Interviewer: The target is a mitogen-activated protein kinase, with this sequence: MSLRVRPGYSRQEVNKTSWEVPDRYRDLKQVGSGAYGTVCSATDSRTGAKVAIKKLYRPFQSEIFAKRAYRELRLLKHMKHENVIGLLDVFTADLSLDRFLDFYLVMPFMGTDLGKLMKMHKLSEDKIQYLVYQMLKGLKYIHSAGIIHRDLKPGNLGINQDCELKVNFTSH

The starting design is a minibinder of 65 residues: MSEEAKKFESLKVFLDYKMERLEAANDAYLEAIASGASEEEQKAAARRFGEAFLQVIKAFRMLNQ

This is the structural model for those sequences.
């Protein structure tokens, strides 16, 4: 455990893991985990919006993790479209490489995905058409940027409570 | 343009520069692995990649404060 929390940051434990995030992000709740990172929802007090914060563990300890971390940052930073998940913020609590263990990516909170939505709800034809339209807009944007989404499936189509769809290629 | 707009544009250019440095460091790290460079050389390349990554984070934060 590090000695002091960086000024303007708060420390809390999420699923037995220390999270050190800027004070603007409040009410952290774990919403997912994987081999290379954990995801929390949070409230961004600066905007009032709900966000997802992904913590990436020690991304520079292996080639596999480093390639994934670089790819994720590069793609998220590049994406600027209403129907594609983009980067809202990136931060670390560490000030130098000697202590640079983890970093965090902030993106819009989606709440659910198309896979879950289709299992839980009988969607009207109008709602299906609206979701497909948004998906096609997002894919058109991604392809026009010269990026090939290699794992497009219902779980990678985030949907928020306003029925806004965003293509997400940073899962897994 | 206003002083605030000039600062914002300078930070955007700075972030783009740091992203270019990060790409180069990533390429060098992958090349060290592919060429079978020594373990010490691979670790040095990984460290430079990590440093470049940290610099991008710092630049991004400056732009989005």
């Amino acid at each position: 455990m590090s000695l002091r929390v960086r000024p303007g940051y708060s420390r809390q434990e999420v699923n037995k893991t220390s999270w050190e995030v800027p004070d603007r992000y409040r009410d952290l709740k774990q919403v997912g985990s994987g081999a290379y990172g954990t995801v929390c929802s949070a409230t961004d007090s600066r905007t009032g919006a709900k966000v997802a914060i992904k913590k990436l563990y020690r991304p520079f300890q292996s080639e596999i993790f480093a390639k994934r971390a670089y790819r994720e940052l590069r793609l998220l930073k590049h994406m600027k479209h209403e129907n594609v998940i983009g980067l809202l913020d990136v931060f670390t609590a560490d000030l130098s490489l000697d202590r640079f263990l983890d970093f965090y990516l902030v993106m819009p909170f989606m709440g659910t995905d198309l896979g879950k939505l289709m299992k839980m709800h009988k969607l009207s034809e109008d709602k299906i058409q609206y979701l497909v339209y948004q998906m096609l807009k997002g894919l058109k944007y991604i392809h026009s940027a010269g990026i090939i989404h290699r794992d497009l499936k219902p779980g990678n189509l985030g949907i928020n409570q306003d029925c806004e769809l965003k293509v997400n290629f940073t899962s897994h | 343009m206003s002083e605030e707009a000039k600062k914002f544009e300078s930070l955007k250019v700075f972030l783009d520069y740091k992203m270019e440095r990060l790409e180069a460091a990533n390429d060098a790290y992958l090349e060290a692995i592919a060429s079978g460079a020594s373990e010490e050389e691979q670790k040095a390349a990984a460290r430079r990649f990590g440093e470049a990554f940290l610099q991008v984070i710092k630049a991004f934060r400056m732009l989005n404060q």

Where do the two meet?

Designer: The structures and outcomes here are all computed predictions, not measurements. The binder has two helices. The first lies along a helical stretch of the target bearing E63, K67, Y70, R74 and K77. The second covers the target's F60, A69, L73 and F103, and reaches its strand around D89 to F91 and the loop through L97.

Interviewer: Binder L54, in the second helix, rests against target S96. Tell me whether L54I affects binding.

Designer: It doesn't appear to in the prediction, so the starting design remains our baseline. Isoleucine shifts to target L95, L97 and L101, apparently trading one set of contacts for another of similar value.

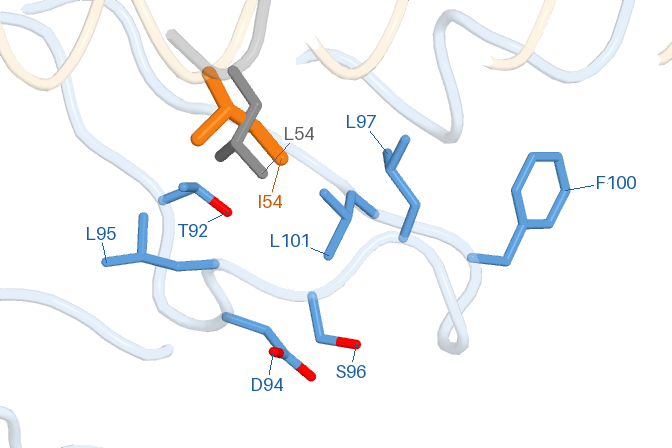
L54I near target L95, S96, L97 and L101, with the old side chain gray, the new one orange and target residues blue. Here and below, any dashes link polar atoms that lie close in one sampled model; a bond that most other predictions lack is treated as absent in the text.

Interviewer: Binder M19, in the first helix, touches target R74. Binder R61, in the second, forms a salt bridge with target D89 and leans on F91. M19Q with R61E: keep or toss?

Designer: Toss; predicted binding is far worse, and the binder has no reliable placement. Glutamate may repel target D89, and glutamine may pack less well than methionine, but this round can't separate the two.

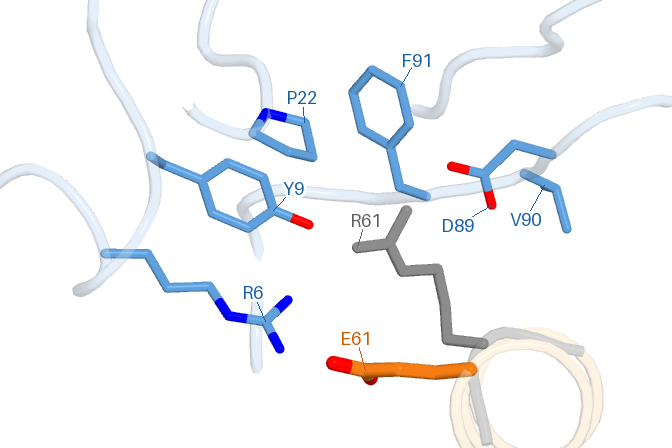
R61E with target R6, Y9, D89 and F91.

Interviewer: In the second helix, binder F49 contacts target F60, A66 and Y70, while the binder's own F60 covers target L87 through V90. Would F49R with F60K make the binder better?

Designer: Probably not; it looks far worse, with no dependable modelled complex. Both mutations put a positive charge where an aromatic ring packs, and burying charge is costly. Either or both could be responsible.

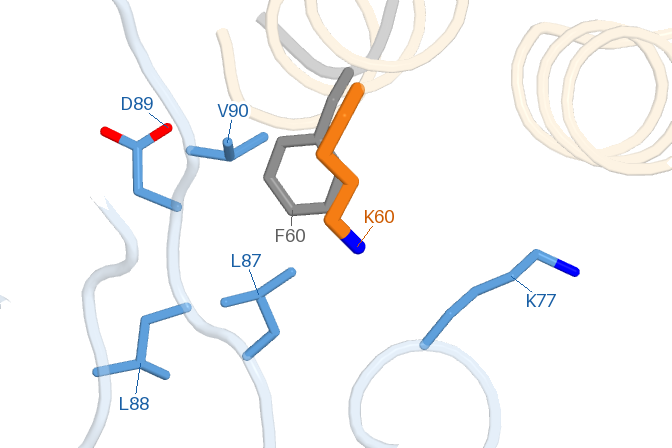
Binder F60K with target K77 and L87 through V90.

Interviewer: Binder I33, in the first helix, touches target E63, and G50, in the second, only grazes target F60 and L97. Up, down, or flat after I33L with G50A?

Designer: Flat, by prediction. Leucine keeps the E63 contact, alanine's methyl meets target F60, and binder L54 picks up target L95. The added packing seems too modest to matter, and the baseline stays.

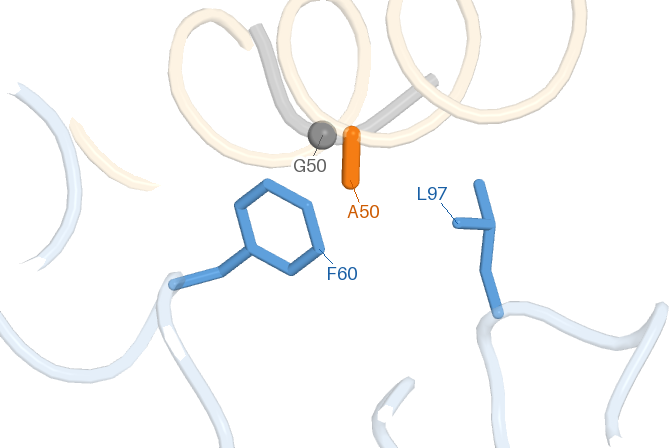
G50A with target F60 and L97.

Interviewer: Binder E23, in the first helix, just brushes target Y70. Tell me whether E23W affects binding.

Designer: It seems to: predicted binding weakens sharply. The placement is too uncertain to read contacts from, though the large indole ring may crowd the target helix.

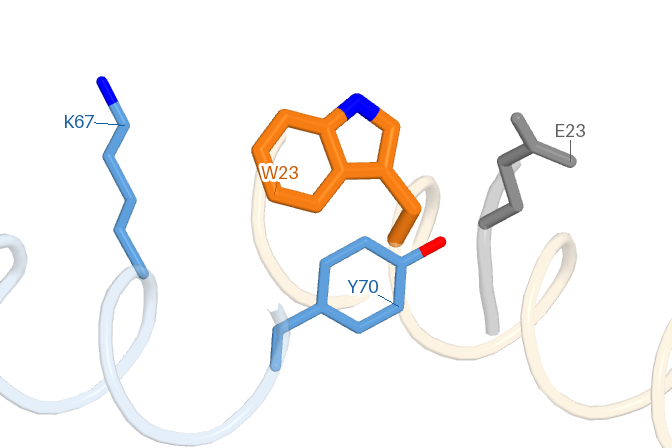
E23W with target K67 and Y70.

Interviewer: On that same binder helix, L22 lies against target Y70, and Y29 against target A66. L22F with Y29M: keep or toss?

Designer: Toss; computed binding is much worse, and no trustworthy arrangement emerges. One mutation adds a ring and the other removes one, so either might spoil the fit between the helices.

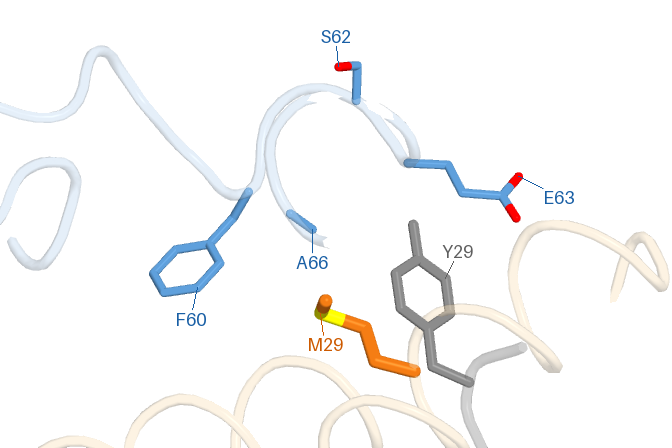
Y29M with target F60, S62, E63 and A66.

Interviewer: Would L22F alone, replacing only that leucine against target Y70, make the binder better?

Designer: Probably not; the prediction looks worse, again without a reliable placement. Phenylalanine may be too bulky or rigid here. The drop is smaller than for the pair, suggesting that Y29M adds harm, at least alongside L22F.

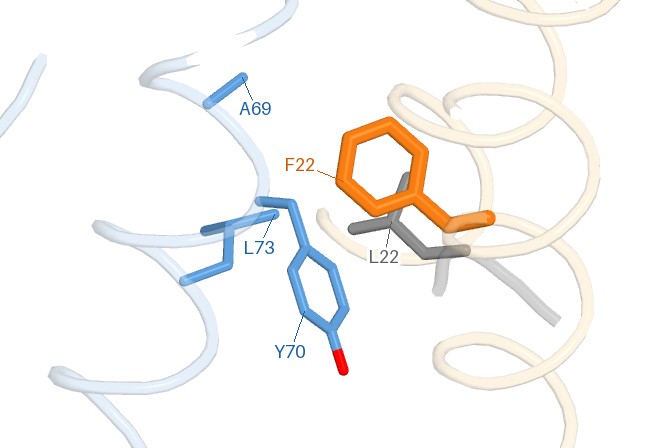
L22F with target A69, Y70 and L73.

Interviewer: Binder F49 sits on target F60, A66 and Y70, and binder L54 on target S96. Up, down, or flat after F49W with L54F?

Designer: Predicted flat, so neither is kept. Tryptophan adds target P59, and phenylalanine adds target T92 and L95, but binder F53 loses target F60. The gains and the loss may cancel.

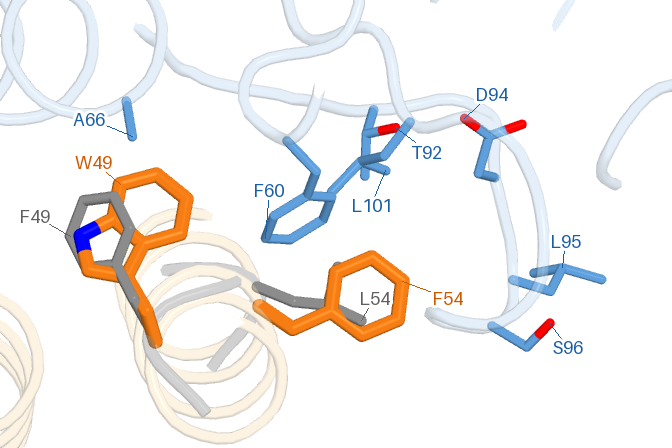
L54F and F49W with target F60, A66, T92, L95 and S96.

Interviewer: Binder K58, in the second helix, has no steady partner on the target. Tell me whether K58R affects binding.

Designer: It doesn't appear to in the model. Arginine makes a hydrogen bond to the backbone of target L95, but an exposed bond may gain little over one to water. Lysine stays.

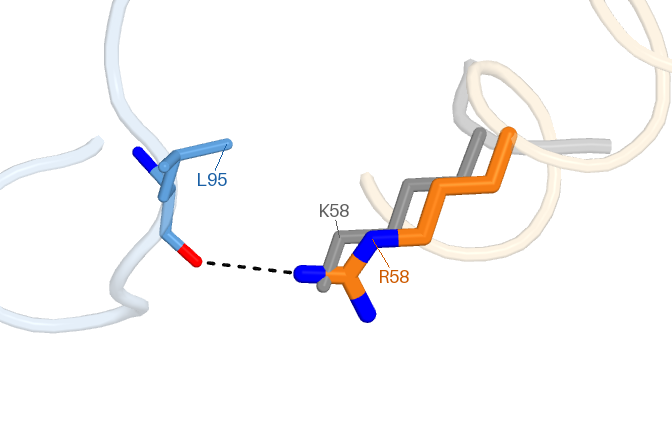
K58R with target L95.

Interviewer: Back to binder R61, with its salt bridge to target D89 and its contact with F91. R61H: keep or toss?

Designer: Keep; predicted binding improves, and this becomes the baseline. Histidine hydrogen-bonds to target D89 and still touches F91. The backbone of binder N64 gains hydrogen bonds to target R24 and R46, while binder M19, Y29 and L30 lose target R74, A66 and E63, respectively. The shorter side chain may let this end of the helix settle closer.

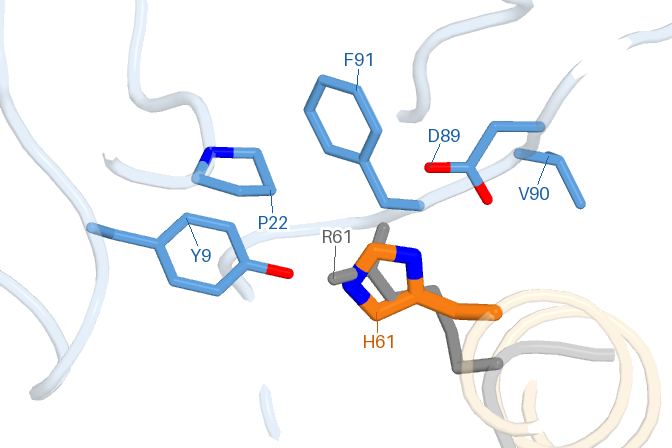
R61H with target Y9, D89 and F91.

Interviewer: Would H61I, replacing the histidine now held against target D89 and F91, make the binder better?

Designer: Probably not; on this baseline it looks far worse, and the modelled complex becomes uncertain. Isoleucine's side chain can't hydrogen-bond to D89, a link this version of the binder may depend on.

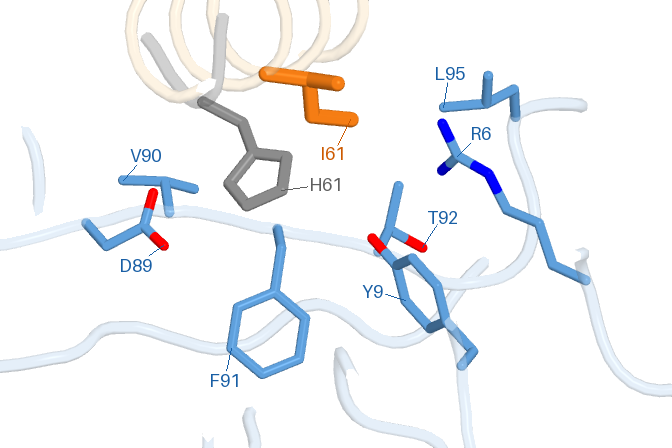
H61I with target Y9, D89, F91 and L95.

Interviewer: In the second helix, binder A46 makes no consistent contact, and L54 touches target S96. Up, down, or flat after A46F with L54F?

Designer: Up, by prediction, and both join the baseline. Binder F46 reaches target F60, E63 and A66, while F54 meets target T92, S96, L97 and F100. Binder M19 regains target R74, and N64 touches target D89, though binder I33, F49 and K58 lose target E63, A66 and L95, respectively. The rings plausibly cover unused surface, but neither mutation is tested alone, so the credit belongs to the pair.

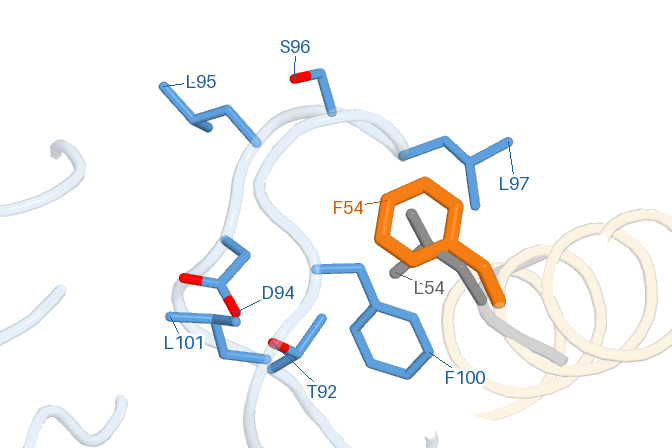
L54F with target T92, S96, L97 and F100.

Interviewer: Binder N26, in the first helix, touches target Y70. Binder F53, in the second, nestles among target F60, A69, Y70, L73 and F103. Tell me whether N26I with F53L affects binding.

Designer: It seems to: expected binding weakens greatly, leaving no credible placement. Leucine may underfill that hydrophobic pocket, although a branched isoleucine at 26 could also fit poorly.

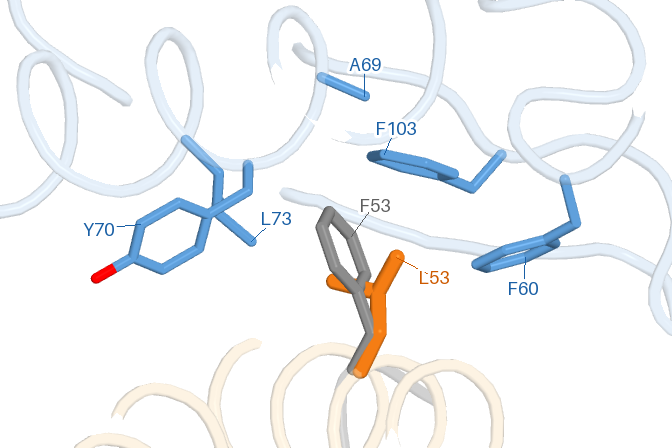
F53L with target F60, A69, Y70, L73 and F103.

Interviewer: Binder H61 still hydrogen-bonds to target D89 and touches F91. H61I on the present baseline: keep or toss?

Designer: Keep; this time predicted binding improves. Isoleucine holds the F91 contact, and binder N64 now hydrogen-bonds to target D89. N64 loses its backbone bond to target R24, and binder F54 loses target T92. Perhaps the added phenylalanines steady the helix enough for N64 to take over the polar role. The same mutation can have opposite effects in different backgrounds.

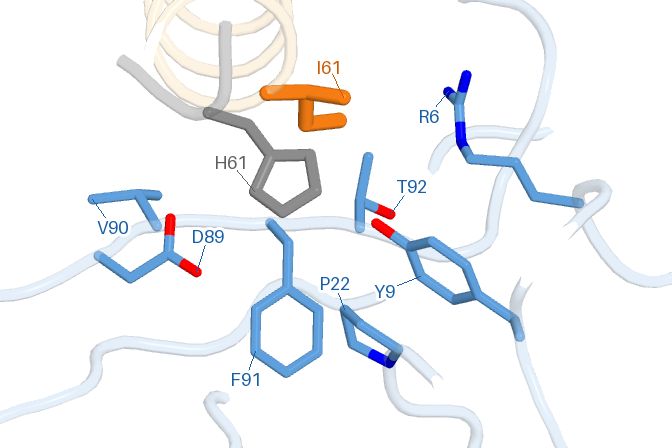
H61I with target Y9, P22, D89 and F91.

Interviewer: In the first helix, binder E23 only skims target Y70, and L30 now has no steady contact. Would E23I with L30D make the binder better?

Designer: Probably, yes; the prediction improves, and both are carried forward. Isoleucine lies against target R74, and aspartate forms a salt bridge with target K67. That lysine also gains a hydrogen bond from binder N26 and packing from binder F49. Charge pairing and compact hydrophobic packing may both help, in unknown shares.

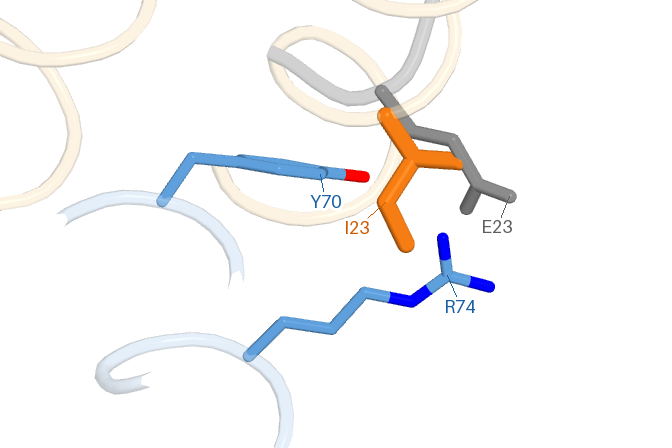
E23I with target Y70 and R74.

Interviewer: So binder N26 now bonds to target K67 and touches Y70. Up, down, or flat after N26A?

Designer: Flat in the prediction, so asparagine stays. Alanine keeps the Y70 contact without the hydrogen bond. Binder F49 loses target K67, while binder F53 gains target F100. That hydrogen bond seems dispensable.

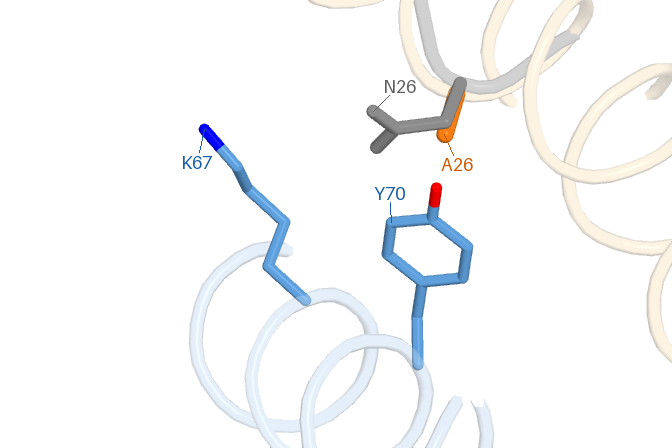
N26A with target K67 and Y70.

Interviewer: Neither binder A24, in the first helix, nor E41, in the second, has a steady target contact. Tell me whether A24E with E41K affects binding.

Designer: It doesn't appear to; computed binding is about the same, and the baseline holds. The new side chains don't engage the target either, which likely explains why their charges matter little.

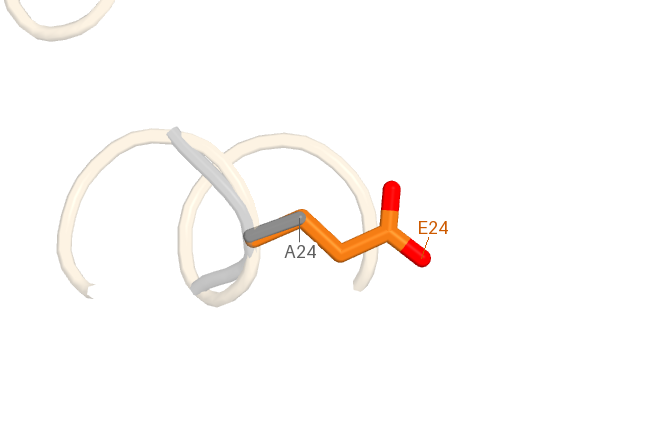
A24E, with no target residue close enough to be drawn.

Interviewer: Which design comes out best overall?

Designer: The one carrying E23I, L30D, A46F, L54F and R61I relative to the start. Its modelled interface is confident, and it is predicted to bind far better than the starting design. Its sequence is: MSEEAKKFESLKVFLDYKMERLIAANDAYDEAIASGASEEEQKAAFRRFGEAFFQVIKAFIMLNQ

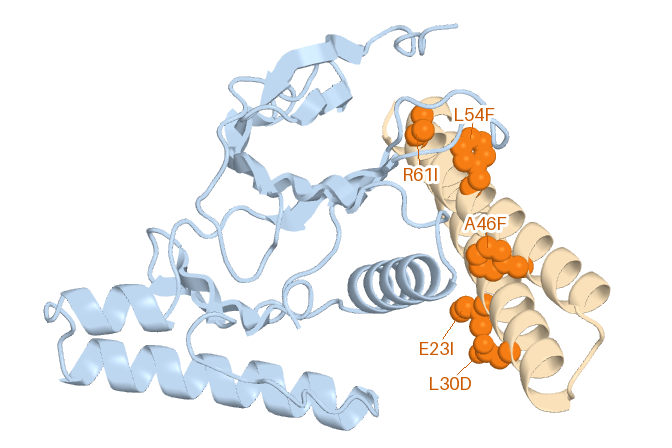
The whole final complex, with the target pale blue, the binder pale orange and side chains that differ from the start as orange spheres.

Interviewer: What does this target want from a binder?

Designer: The predictions favor a second helix rich in aromatic and hydrophobic side chains. Binder F46, F49 and F53 gather around target F60 and the neighboring helix, binder F54 covers the loop at target L97, and binder I57 and F60 lie along the strand at target V90. At binder position 61, histidine is favored before F46 and F54 are present, and isoleucine afterward. Each of those baselines gives target D89 a polar partner, either binder H61 or N64.

On the first helix, they favor nonaromatic hydrophobic side chains at 15, 19, 22 and 23 against target Y70, R74 and K77, flanked by binder D16 and D30 pairing with target K77 and K67.

They disfavor phenylalanine at binder position 22 and tryptophan at 23. Judging only from paired mutations, they also argue against positive charges at 49 and 60, glutamate at 61, and giving up the rings at 29 and 53.